# Nanobody design against quinol monooxygenase YgiN

The target is the quinol monooxygenase YgiN from Oryzihumus, or possibly one domain of it: MTVLVEMDMPMPRELIEALGDKMGVHTKAPEGLVSHVLSETGEGCHVMDIWDSPEMFERFRDSELVPQMMSFLQERGMTPPEHLPDPKYTPVYDLVRGS

The starting nanobody, numbered sequentially along its chain, is: QVQLQESGGGLEQPGGSLRLSCATSGVLFAFFRIGWYRQAPGKQRELVATFRLGGGTEYADFVEGRFTISRDNAKNTVYLQMNGLRPEDTAVYYCHAATFDFSRWKTEDYWGQGTQVTVSS

Folding the sequences together gives this model.
Amino acid sequence: MTVLVEMDMPMPRELIEALGDKMGVHTKAPEGLVSHVLSETGEGCHVMDIWDSPEMFERFRDSELVPQMMSFLQERGMTPPEHLPDPKYTPVYDLVRGS
Amino acid sequence: QVQLQESGGGLEQPGGSLRLSCATSGVLFAFFRIGWYRQAPGKQRELVATFRLGGGTEYADFVEGRFTISRDNAKNTVYLQMNGLRPEDTAVYYCHAATFDFSRWKTEDYWGQGTQVTVSS
């Protein structure tokens, strides 16, 4: 079932952008990603994605996002978090693409 | 417990040059931002130049190509080459580093004690 995946990432935009650059997300979208929206907040960033299913997001998270983030942090001598922010899943029953 | 120590400040004539150094106790790769700020008397501290984690540099508009930030990763040292100095460049120059603490999800900022740069009028 198509889902809205939301996460609050209380980390600097520069770190999020550098990780995205390392992963190449802007050159090839992961399988199952419908849209990716990243907005800046006063305390970090808010992720608002639409995925074809929670399982496809979780597969991407576990097989690509987490390993790439761990490699990125290790290359920089940075301690990884014990826990990532928890995603909030909301079913999407209507999606209209603008022009 | 990152420690930053600036050096290289001093008195110069307009049009002169100075090279500032910032020795760090930390590994430069661990900072997602490291660079230089300055503060003139009665003014707010302002960015001069910084390295960003994504591999780029950022310069304030007032630099106008006169200053160059560089680093030596083996020595954990960042430099600011200042050319074409003007009286307006007179300020205390501070080394600044930012890390991110993933256990607290918080930015940690570190500042040196500053080095005085004075450009005669």

All structures and outcomes here are computed, so each ranking reflects a predicted interface rather than a measured affinity.

## Where the three CDRs meet the target

What does F102Y, one added hydroxyl in CDR3, do to the starting design? The predicted effect is negative. The binder's Phe102 nestles among the target's Met11, Leu73, Met78 and Pro81, whereas the tyrosine mutant cannot be placed with confidence. These nonpolar neighbours probably offer a hydroxyl little in exchange for the water it gives up.

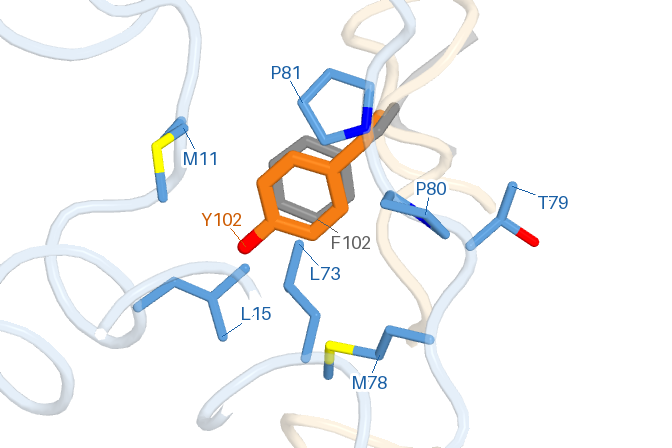
F102Y near the target's Met11, Leu73, Met78 and Pro81, with the old side chain gray, the new one orange and target residues blue. Each close-up shows one of several predicted models, with close polar atoms joined by dashes; only those that persist from model to model count as bonds in the text.

How about A30P, which stiffens the CDR1 backbone? The ranking is essentially unchanged. Alanine only grazes the target's Arg76 and Met78, and proline grazes these and Gly77, so little seems to be at stake. The starting design remains the current lead.

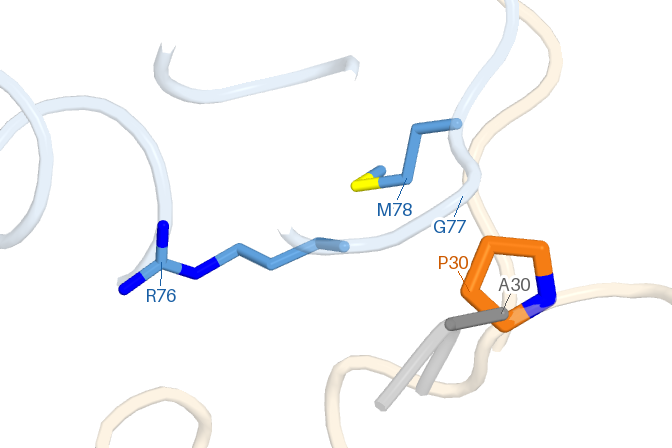
A30P beside the target's Arg76, Gly77 and Met78.

What if each CDR changes at once, with R33T, L53Y and F100M? This mutant ranks lower, and its pose is uncertain. In the current lead, Arg33 forms a salt bridge with the target's Glu14. Leu53 rests on the target's helical Leu15, Ala18, Phe72 and Arg76, while Phe100 covers its Pro10, Met11, Pro12 and Leu15. Losing the charge or reshaping either hydrophobic contact could be responsible.

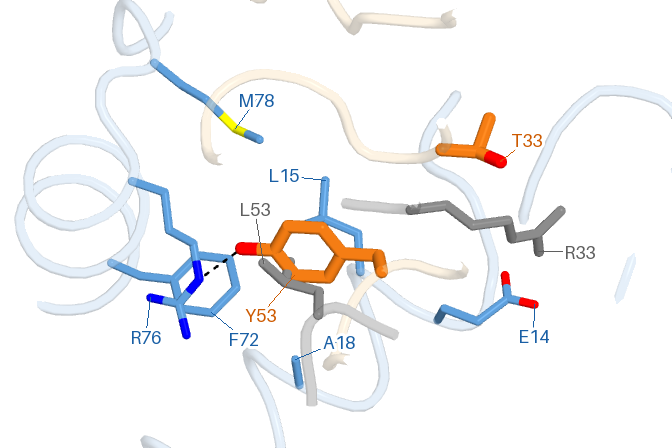
L53Y and R33T, with the target's Glu14, Leu15, Ala18, Phe72 and Arg76.

Where does the combination of F32I, L53P and T107L land? It ranks below the current lead, with no dependable binding geometry. It removes the CDR1 ring that lies against the target's Pro12, Glu14 and Leu15, swaps the helix-facing leucine of CDR2 for a rigid proline, and alters a CDR3 threonine near the target's Pro12. This mutant cannot separate those effects.

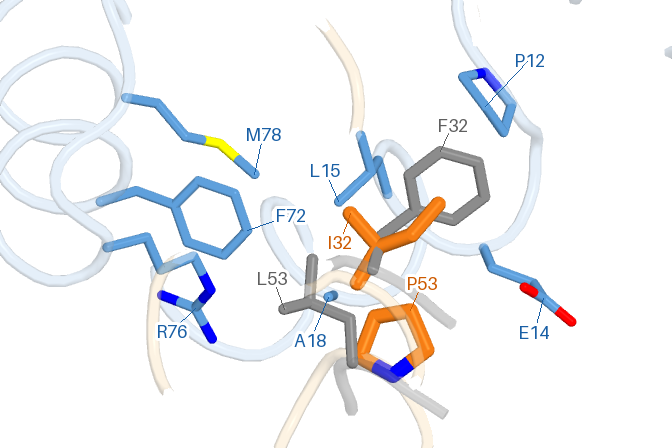
L53P and F32I, with the target's Pro12, Glu14, Leu15, Ala18, Phe72 and Arg76.

And T107L by itself? The predicted effect is negative, and the model again fails to settle on a pose. The binder's Thr107 only brushes the target's Pro12, so contacts do not explain the loss; perhaps threonine helps shape CDR3. This replacement could have contributed to the preceding result, though that does not clear the other two.

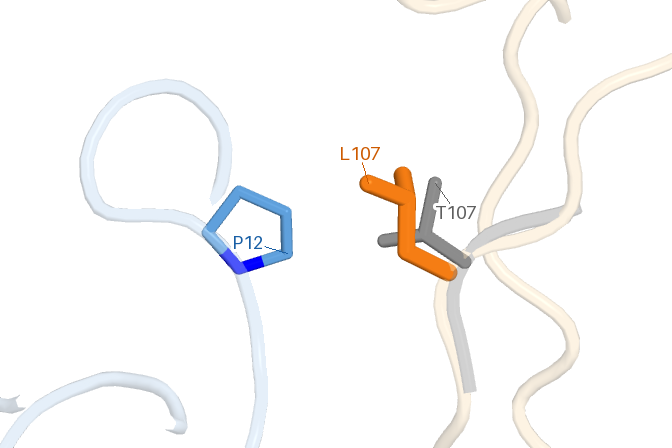
T107L next to the target's Pro12.

What happens with asparagine in CDR3, in F102N? The mutant ranks lower. The phenylalanine's fit against the target's Met11, Leu73, Met78 and Pro81 gives way to an unresolved pose. A small polar amide would both underfill this patch and find few hydrogen-bond partners among its side chains.

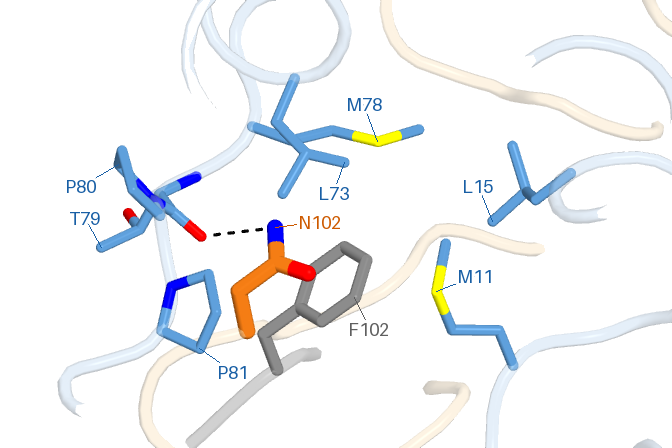
F102N among the target's Met11, Leu73, Met78 and Pro81.

## Around the target's Arg76 and the hydrophobic patch

How does F29T in CDR1 compare? It ranks higher and becomes the current lead. The phenylalanine hardly reaches the target's Arg76, at the end of a helix, but threonine packs against that residue and hydrogen-bonds to its backbone. Helix ends often expose backbone groups, which may be why a short hydroxyl-bearing side chain serves better than a large ring.

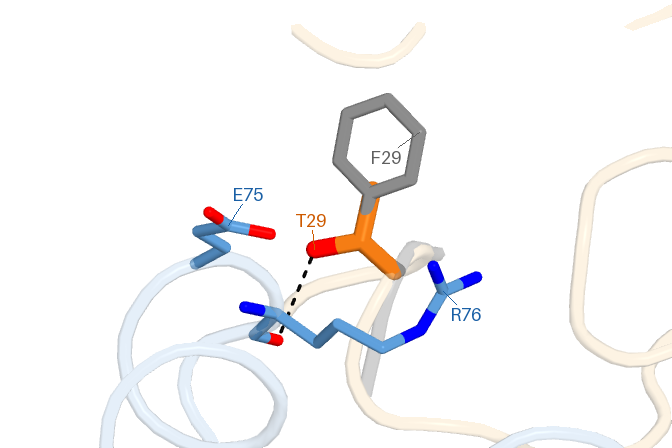
F29T beside the target's Glu75 and Arg76.

With Thr29 in place, what comes of the larger CDR3 ring in F100W? The effect is predicted to be negative. Tryptophan touches the same target residues as phenylalanine: Pro10, Met11, Pro12 and Leu15. The contacts therefore give no explanation, although the bulkier ring may fit less comfortably.

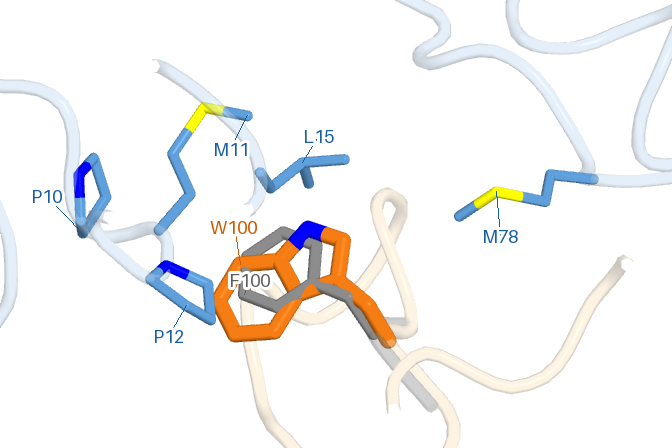
F100W against the target's Pro10, Met11, Pro12 and Leu15.

Now take three tyrosines together, R33Y, F100Y and F102Y: how do they fare? They rank far lower, and no reliable complex emerges. The binder gives up Arg33's charge pairing with the target's Glu14. It also adds hydroxyls to both CDR3 rings, which had covered the patch around the target's Met11 and Leu15. F102Y was unfavorable alone, but each replacement's share here is unknown.

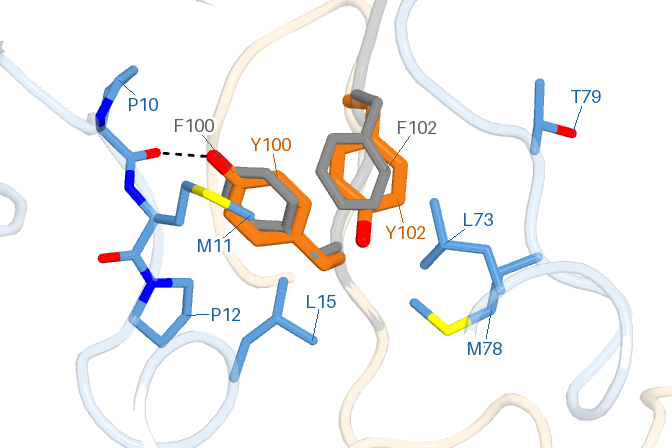
F102Y and F100Y, with the target's Pro10, Met11, Pro12, Leu15 and Leu73.

Back in CDR1, what does A30M do? The predicted effect is neutral, and the current lead stays. Since Thr29 arrived, the binder's residue 30 has made a main-chain hydrogen bond with the backbone of the target's Arg76. Methionine keeps this bond, which needs no side-chain atoms. Elsewhere, the binder's Phe32 picks up the target's Glu14 and its Phe102 picks up Met78, without moving the ranking.

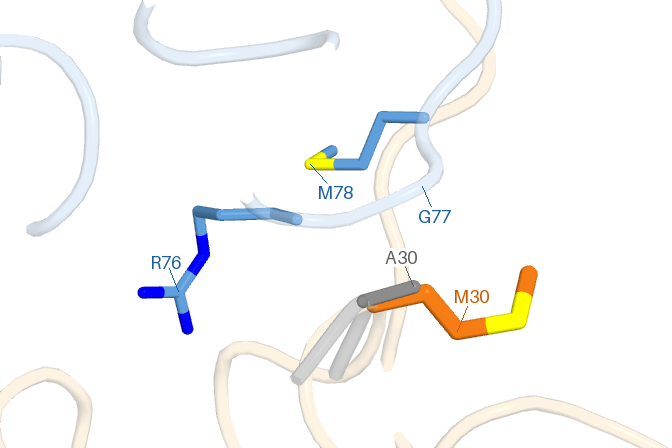
A30M alongside the target's Arg76, Gly77 and Met78.

What about a charge in CDR3, through F102D? The predicted effect is strongly negative. In the current lead, Phe102 sits against the target's Met11, Leu15, Leu73 and Pro81; with aspartate, the binder's position becomes uncertain. Burying a carboxylate among such residues is costly. Together with tyrosine and asparagine, this suggests that the site disfavors polar groups, whether large or small.

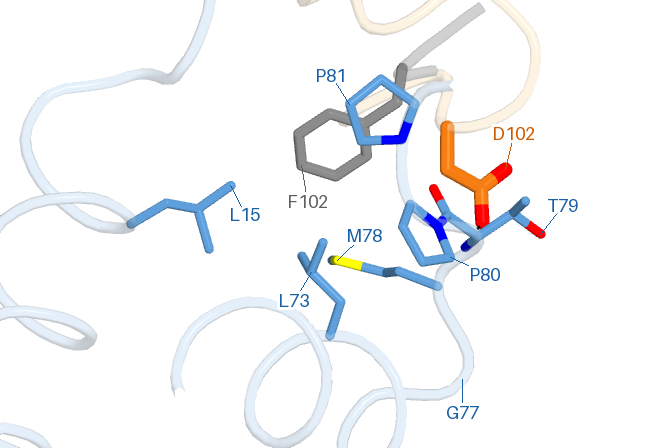
F102D near the target's Leu15, Leu73, Met78 and Pro81.

How does a branched side chain do in CDR1, with A30V? It ranks about level with the current lead and is not kept. Valine preserves the backbone bond to the target's Arg76 and leans on its Gly77 and Met78, while the binder's Phe32 gains contact with the target's Glu14. Extra contacts evidently need not raise the ranking.

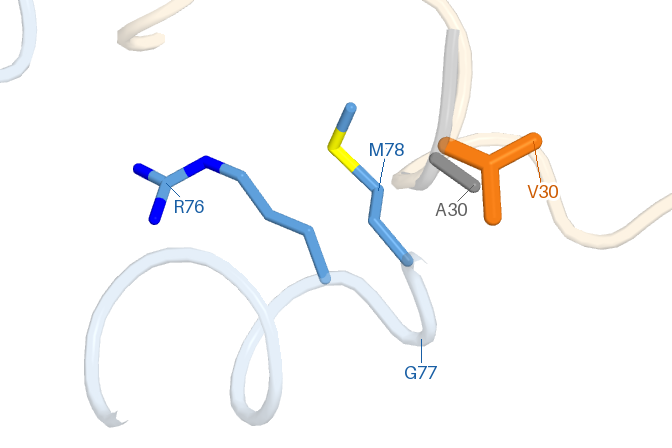
A30V beside the target's Arg76, Gly77 and Met78.

## CDR2 and the target's helical glutamates

What follows from R52S, which takes a positive charge out of CDR2? The ranking holds steady, and the current lead keeps its arginine. That side chain only skims the target's Glu14, and serine makes no lasting contact. In this pose, there seems to be little interaction to lose.

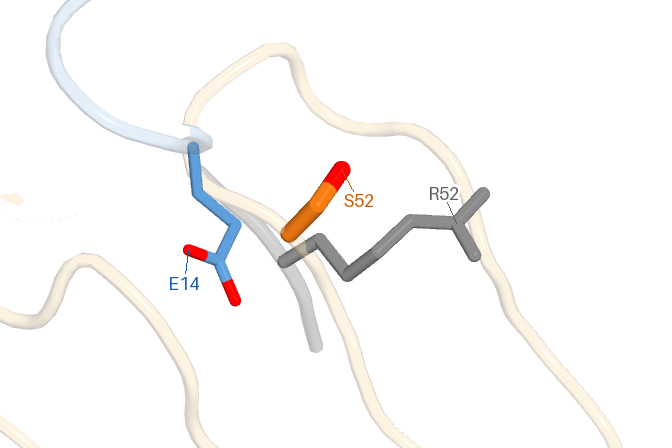
R52S near the target's Glu14.

And putting a positive charge into the same loop, with G55K? The predicted effect is positive, making this mutant the current lead. Glycine has no persistent partner on the target, whereas lysine forms a salt bridge with its Glu17. The binder's Phe32 also gains packing against the target's Glu14. The likely benefit is a long, flexible side chain reaching an acidic residue on the helix.

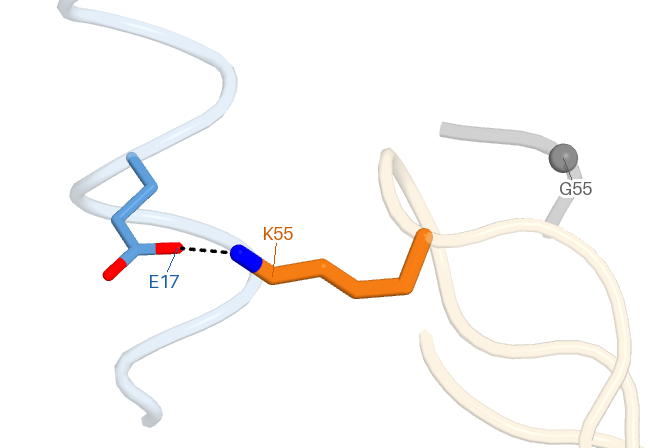
G55K and the target's Glu17, with the old binder laid onto the new pose.

## CDR1 and CDR3 along the target's loops

Starting from the Thr29 and Lys55 design, what do T29S, A30G and F100P do together? The mutant ranks far lower. The binder's Ser29 and Gly30 still hydrogen-bond with the target's Arg76, although serine lacks threonine's packing there. The binder's Pro100 touches the target's Leu15 and Met78 but abandons Pro10, Met11 and Pro12. Its Phe102 newly meets the target's Pro80. Losing the ring at position 100 is a plausible cause, but the other replacements may contribute.

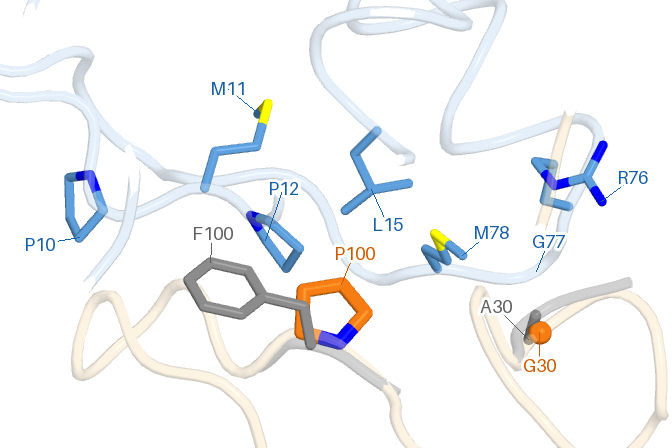
F100P and A30G, with the target's Pro10, Met11, Pro12, Leu15, Arg76 and Met78.

And how do A30M, T99S and S103R compare with the current lead? They rank higher, and all three are carried forward. The binder's Met30 retains the backbone bond to the target's Arg76, and its Ser99 gives up threonine's faint touch on the target's Met78.

In CDR3, Arg103 replaces a serine that had no stable contact. It lies along the target's Thr79 and Glu82, hydrogen-bonds to the backbone of Pro80 and forms a salt bridge with Glu82. The binder's Phe102 also gains packing on the target's Leu15 and Met78. Arginine's new contacts are an attractive explanation, especially as A30M was neutral on an earlier lead, but no mutant isolates S103R.

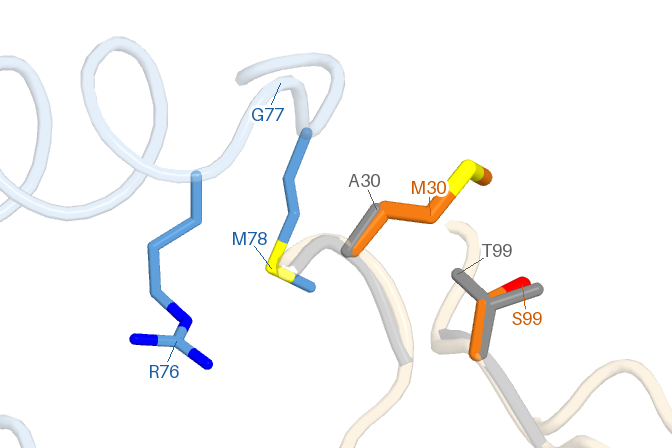
A30M and T99S, with the target's Arg76, Gly77 and Met78.

## What this target wants from a binder

The best design overall carries F29T, A30M, G55K, T99S and S103R. It ranks far higher than the start, though its predicted interface is only moderately confident.

Its sequence is: QVQLQESGGGLEQPGGSLRLSCATSGVLTMFFRIGWYRQAPGKQRELVATFRLGKGTEYADFVEGRFTISRDNAKNTVYLQMNGLRPEDTAVYYCHAASFDFRRWKTEDYWGQGTQVTVSS

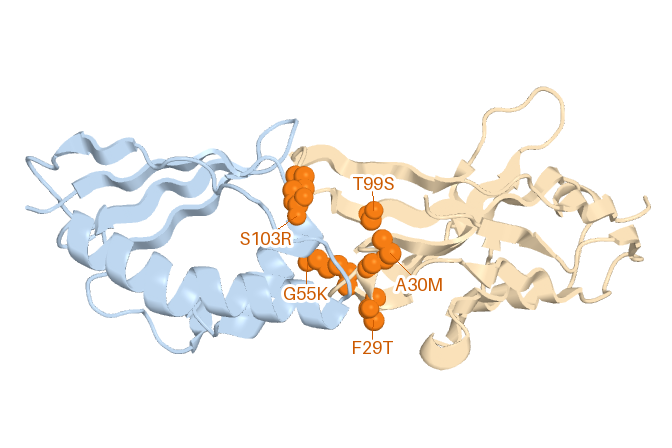
The whole final complex, with the target pale blue, the binder pale orange and side chains that differ from the start as orange spheres.

The predictions favor a nonpolar centre, with the binder's Phe100 and Phe102 covering the patch around the target's Met11 and Leu15. The binder's Phe32, Leu53 and Trp105 extend that packing, although the first two were changed only in combinations and the tryptophan never was.

Around this centre, they favor positive side chains that reach the target's glutamates. The binder's Lys55 pairs with Glu17, its Arg103 with Glu82, and its Arg33 and Arg52 with Glu14 in the final model. Only Lys55 has a benefit shown by a single replacement, and Arg52 was dispensable in an earlier lead.

Beside the target's Arg76, the predictions prefer threonine to phenylalanine at binder position 29, where it both packs and hydrogen-bonds. Position 30 bonds through its backbone and tolerates varied side chains.

The replacements to avoid, on these predictions, are polar or charged groups at binder position 102, tryptophan at 100, and leucine at 107, even though that last position lies at the very edge of the interface.